User: The target is a bacterial DUF2750 domain-containing protein, or possibly one domain of it, and the binder is a 79-residue minibinder.

Target: MLTLTRIQIEKLTKAEGRRRYEYSVKKIVDWEVAWGLYDDGWIMGADDNENPIFPLWPARQLAELCAIGDWKNCLTKEIDLDYLMDDLLPNLIDDEINLGIFGVLDRTDTPVVKPADFLRDLTAECDRY

Starting binder: MKIFIYHDPVIKYGKDGKINFAISKLLDKEKGILYVSVVRKKNLDKESEKEIEKILKEIIKEAKKEGLKVKIKEKFYKN

Backbone model:
Amino acid sequence: MLTLTRIQIEKLTKAEGRRRYEYSVKKIVDWEVAWGLYDDGWIMGADDNENPIFPLWPARQLAELCAIGDWKNCLTKEIDLDYLMDDLLPNLIDDEINLGIFGVLDRTDTPVVKPADFLRDLTAECDRY
Amino acid sequence: MKIFIYHDPVIKYGKDGKINFAISKLLDKEKGILYVSVVRKKNLDKESEKEIEKILKEIIKEAKKEGLKVKIKEKFYKN
């Protein structure tokens, strides 16, 4: 699994949303794992219109930074790349649920993407090797 | 604060290896509403139709025990 130093975490959490998105796609494919929050089901946040948003991170440590407040009792849970691409994302496409990629507390620039677009980007990254 | 809990769908495959139906649940804890999504083939045999009904009845029964309102939405797979 991807393990980050304190300095890497500081740099990444200060990066713009677009850079955090691009980083996440590369690392999720490279390490073949992503991270979500779980408490007897996948924990989701909401956008300003109360639509569900599936939060996803490229590293456990980044997800753990967000497991506070109302989310403090949830666990970080790994999502292997095959399950993400073959099962979870198709299910989110069918349910019309967007993803929030690499959210950071107190930031408003979390990349929110359609599951079909995210699946396309992961597929393209896989094909570059 | 708004929180949902998403449960992976129950998925059933047909003899052709393609998905016959998928039934997922999304809990809105704040409102006490369980959203149930049925995504399925337009034409299913009677046995599959009965299995969908059985699964939905079980979901409704469990939701009532927990005091949840249930809202069901059905969609057909795109070709």

Where do they meet?

Reply: The binder's first strand pairs with the target strand from W42 to A46. Nearby on the target are D70 and W71 in a loop, P52, and a helical stretch from Y83 to D95 mixing acidic and hydrophobic side chains. All structures and changes in binding here are computed, with no measurement to confirm them.

User: Taking the starting binder as the baseline, what does the replacement S24Q do?

Reply: S24Q is predicted to bind worse. On the binder's second strand, serine hydrogen-bonds to target D95, whereas glutamine only grazes N91 and D95. Binder D8 also loses its bonds to target W42 and Y83. The longer side chain may fit poorly here.

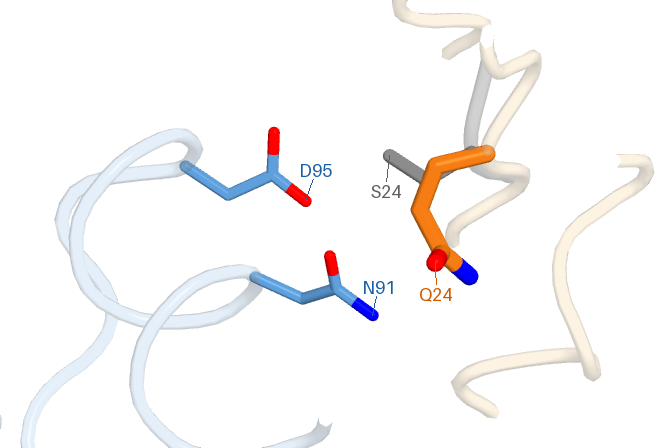
S24Q beside target N91 and D95, with the old side chain gray, the new one orange and target residues blue. In every panel, a dashed line is a polar contact in that particular model; the discussion ignores those that don't recur across predictions.

User: What about D8Q, on the first strand?

Reply: It ranks about the same, so D8 stays. Glutamine keeps the hydrogen bonds to target W42 and Y83, adds one to N91, and rests against Y83 and L88. The extra contacts bring no predicted gain.

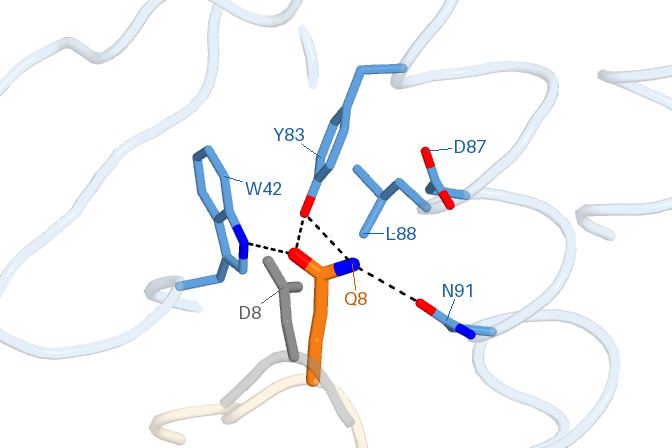
D8Q with target W42, Y83, D87, L88 and N91.

User: And M1R?

Reply: Predicted binding is essentially unchanged, and M1 stays. At the binder's tip, methionine lies against target D70, while arginine lies against W71 and forms no salt bridge.

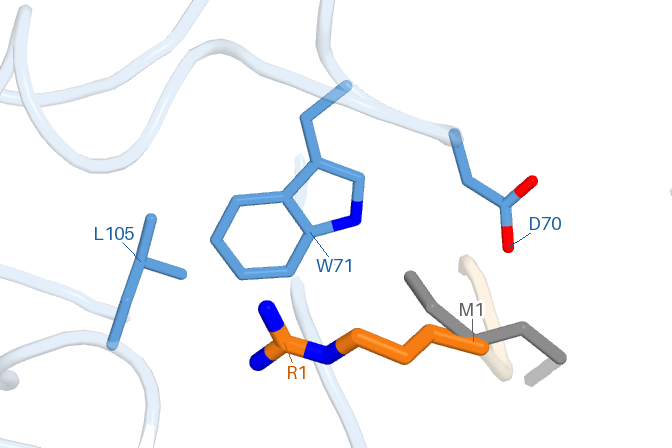
M1R near target D70, W71 and L105.

User: How does Y6V fare?

Reply: It is a far poorer predicted binder. Y6 pairs its backbone with target W42, nestles among W42, M44, L92 and I97, and hydrogen-bonds to D95. With valine, no reliable pose emerges, suggesting that this hydrophobic patch needs the large ring.

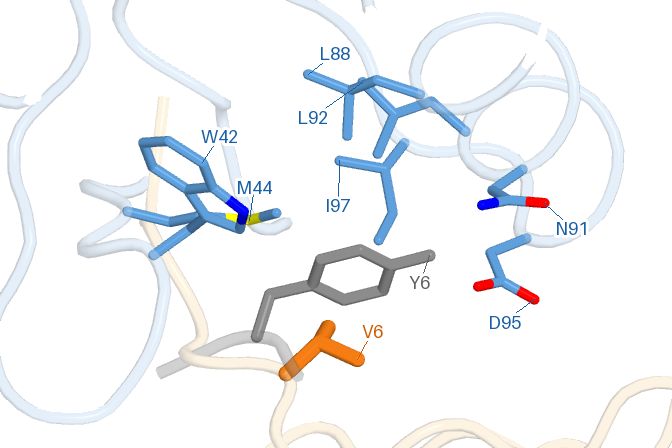
Y6V laid onto the earlier pose, with target W42, M44, L92, D95 and I97.

User: What happens with F4A?

Reply: F4A ranks worse. Alanine preserves the backbone pairing with target M44 and touches that residue, but the ring's contact with P52 disappears. Binder K2 and I3 also lose touch with target A46 and W71, respectively. The ring probably helps seat this end of the strand.

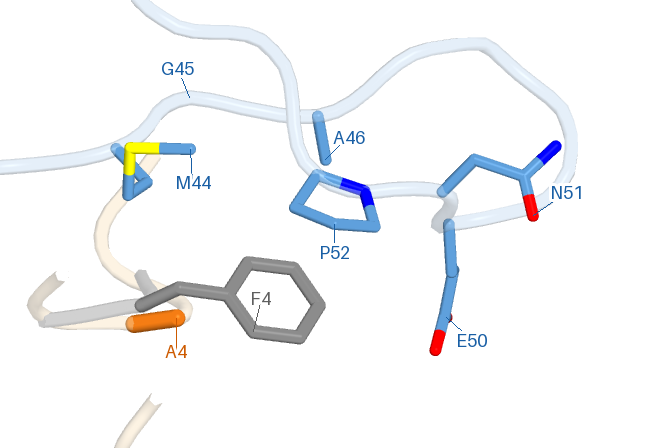
F4A with target M44, A46, E50 and P52.

User: And I5L?

Reply: This design is predicted to bind worse. Isoleucine contacts target G41 and I43, while leucine retains only I43. Isoleucine branches closer to the backbone, which favors strands and may suit this surface.

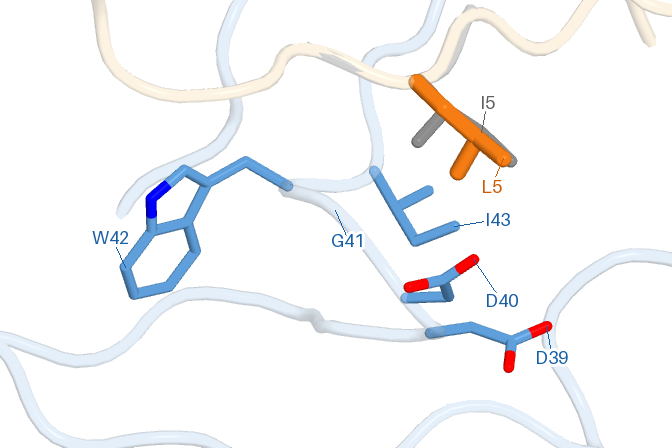
I5L beside target G41, W42 and I43.

User: What does F4Y do?

Reply: It is a better predicted binder and becomes the baseline. Tyrosine keeps the pairing with target M44 and the contact with P52, and now touches E50 and hydrogen-bonds to its backbone. The added hydroxyl likely explains the gain.

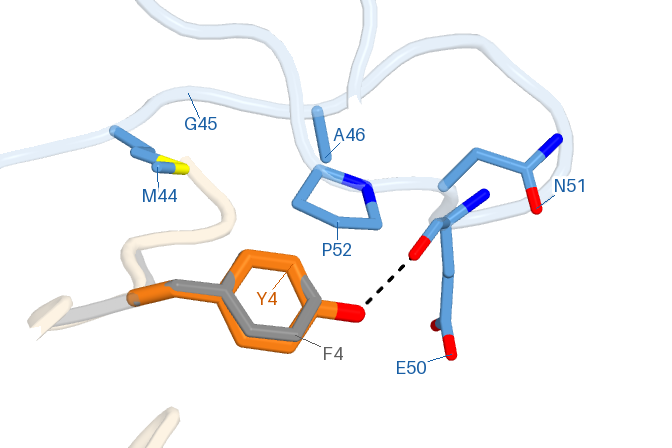
F4Y with target M44, E50 and P52.

User: How does K2W compare with that baseline?

Reply: It ranks about level and is not kept. In the binder's opening loop, lysine touches target A46. Tryptophan instead contacts L37, I43, M44, G45, P55, W57 and W71, with hydrogen bonds involving C66 and W71. Meanwhile, binder I3 gains backbone pairing with target M44 but leaves W71, and binder I5 leaves target I43. These losses may offset the gains.

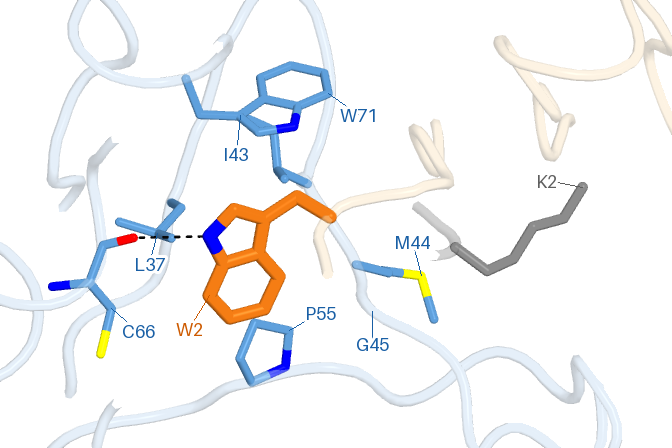
K2W with the old binder laid onto the new pose, among target L37, I43, P55, C66 and W71.

User: What about Y6F?

Reply: Y6F is a poorer predicted binder. Phenylalanine preserves the backbone pairing and hydrophobic contacts but cannot hydrogen-bond to target D95. Together with Y6V, this suggests that both ring and hydroxyl contribute.

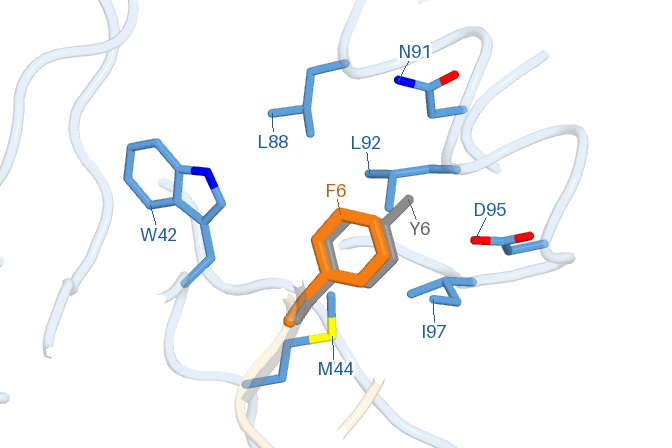
Y6F with target W42, M44, L92, D95 and I97.

User: And D8Y?

Reply: It ranks far worse. In this baseline, aspartate hydrogen-bonds to target Y83. Tyrosine trades that for a bond to D87 and leans on both residues. Those contacts don't explain such a drop, though the ring may be too bulky.

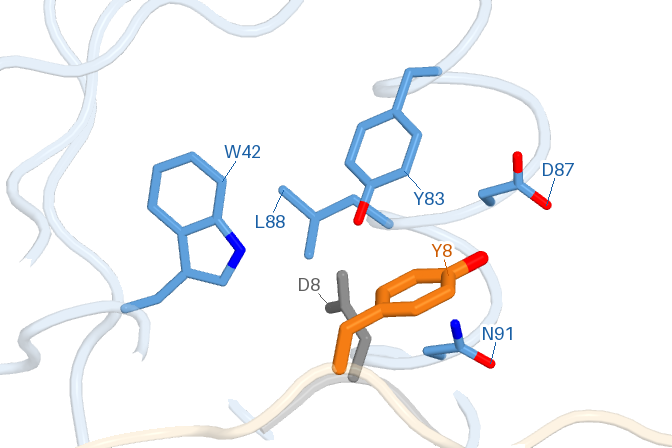
D8Y near target W42, Y83 and D87.

User: How does I3M do?

Reply: Its rank hardly moves, so I3 stays. Isoleucine in this loop touches target D70 and W71, and methionine touches I43 and W71. Either hydrophobic side chain seems adequate beside the tryptophan.

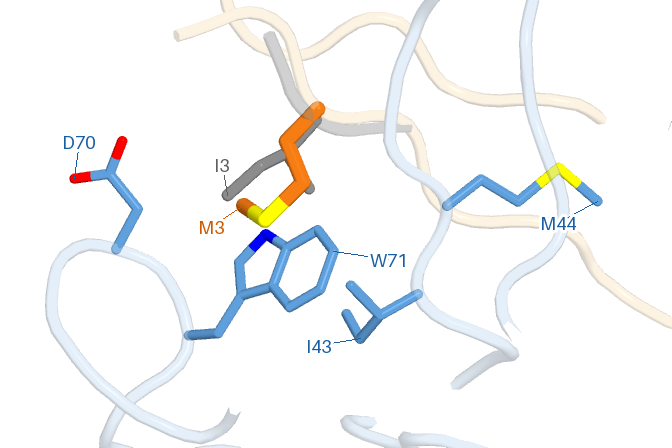
I3M with target I43, M44, D70 and W71.

User: What happens with K2I?

Reply: K2I is predicted to bind far worse. Lysine touches target A46, but the isoleucine design cannot be placed with confidence. That modest contact doesn't explain the drop. Since tryptophan is tolerated, branching near the backbone is a likelier cause than lost charge.

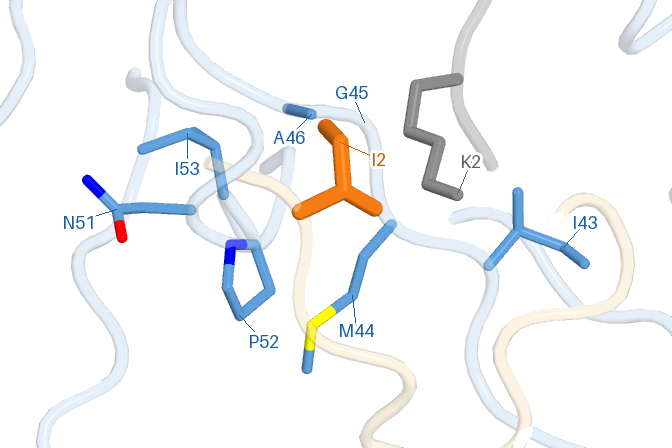
K2I laid onto the earlier pose, near target M44, G45, A46 and P52.

User: And D8W?

Reply: It is a far poorer predicted binder. The hydrogen bond to target Y83 gives way to contact with W42. As with tyrosine, a large, rigid ring appears to suit this spot badly.

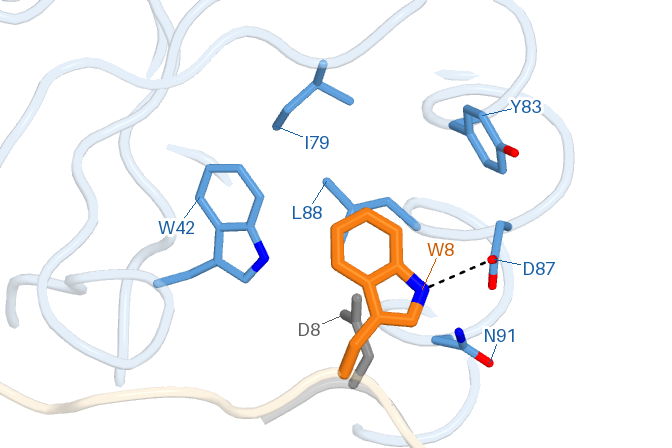
D8W with target W42, Y83, L88 and N91.

User: What does Y6V do now that the binder carries F4Y?

Reply: It again ranks far worse. Y6 fills the patch around target M44, L92 and I97 and bonds to D95, while valine leaves the pose uncertain. Tyrosine at binder position 4 does not compensate.

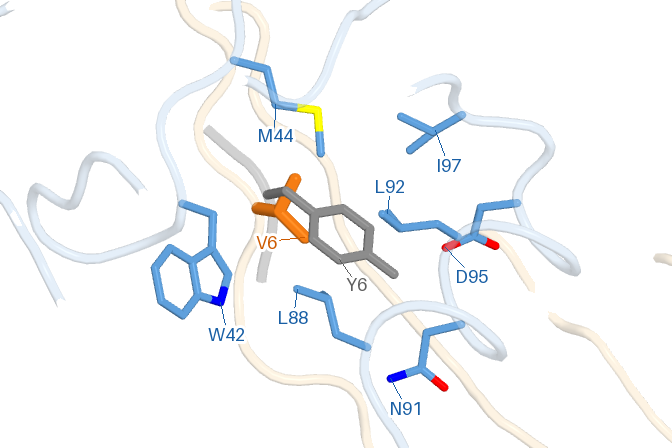
Y6V in the F4Y design, laid onto the earlier pose, with target W42, M44, L92, D95 and I97.

User: How about D8S?

Reply: D8S is predicted to bind better and joins F4Y in the baseline. Serine gives up the bond to target Y83 and only brushes W42, Y83, L88 and N91, so new contacts don't explain the gain. A small, neutral residue may sit more easily beside this acidic helix. Losing the charge seems insufficient by itself, since glutamine makes no difference on the starting binder.

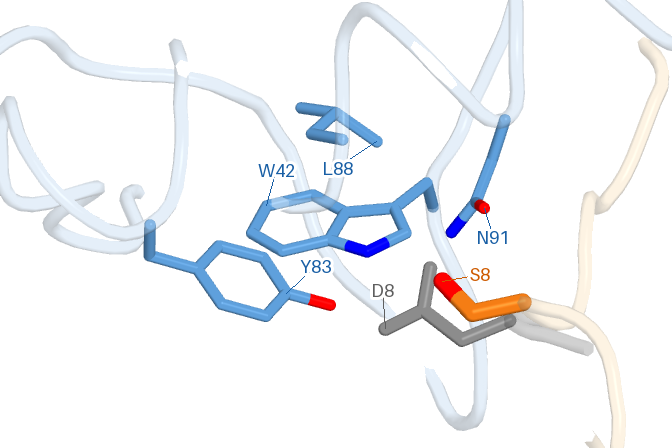
D8S with target W42, Y83, L88 and N91.

User: And P9V?

Reply: It ranks far better and becomes the baseline. Proline rests on target N91, which valine scarcely reaches. Elsewhere, binder Y6 exchanges side-chain contact with target W42 for L88 and bonds to the backbone of N91. Binder H7 gains contact with target G41, while binder K75 loses its salt bridge to target E96. Valine restores a backbone NH and favors strands, so it may let the whole strand settle better.

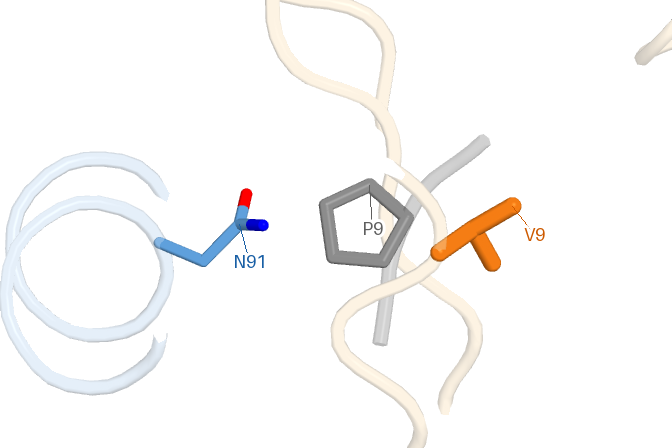
P9V beside target N91.

User: Which design is best overall?

Reply: F4Y/D8S/P9V, a far better predicted binder than the start, with a confidently modelled interface.

Final binder: MKIYIYHSVVIKYGKDGKINFAISKLLDKEKGILYVSVVRKKNLDKESEKEIEKILKEIIKEAKKEGLKVKIKEKFYKN

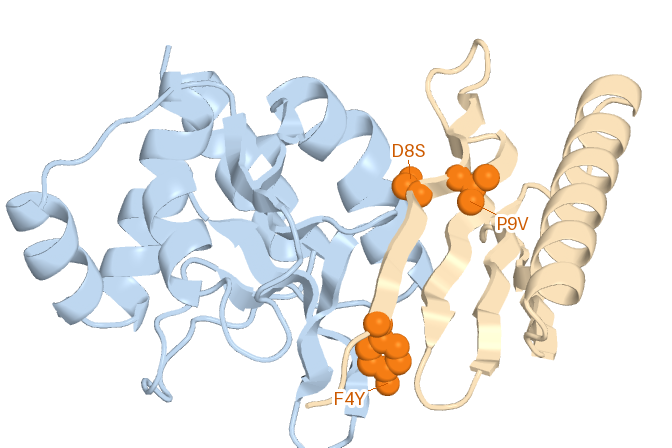
The final complex, with the target pale blue, the binder pale orange and the changed side chains as orange spheres.

User: What does this target want from a binder?

Reply: The predictions favor a strand paired with target W42 and M44 through binder positions 6 and 4, with tyrosine at both. Y6 covers target M44, L88, L92 and I97 and bonds to D95, while Y4 rests on P52 and bonds to the backbone of E50. Between them, isoleucine is preferred to leucine.

Along the target's helical stretch, they favor valine over proline at binder position 9 and small, polar serine at 8 and 24. In the final model, S8 bonds to target D87 and N91, and S24 to D95. Binder positions 1 and 3 tolerate the replacements tried.

The predictions disfavor large aromatics at binder position 8, isoleucine at 2, glutamine at 24, and losing the ring or hydroxyl at 4 or 6. Extra contacts alone do not ensure better predicted binding.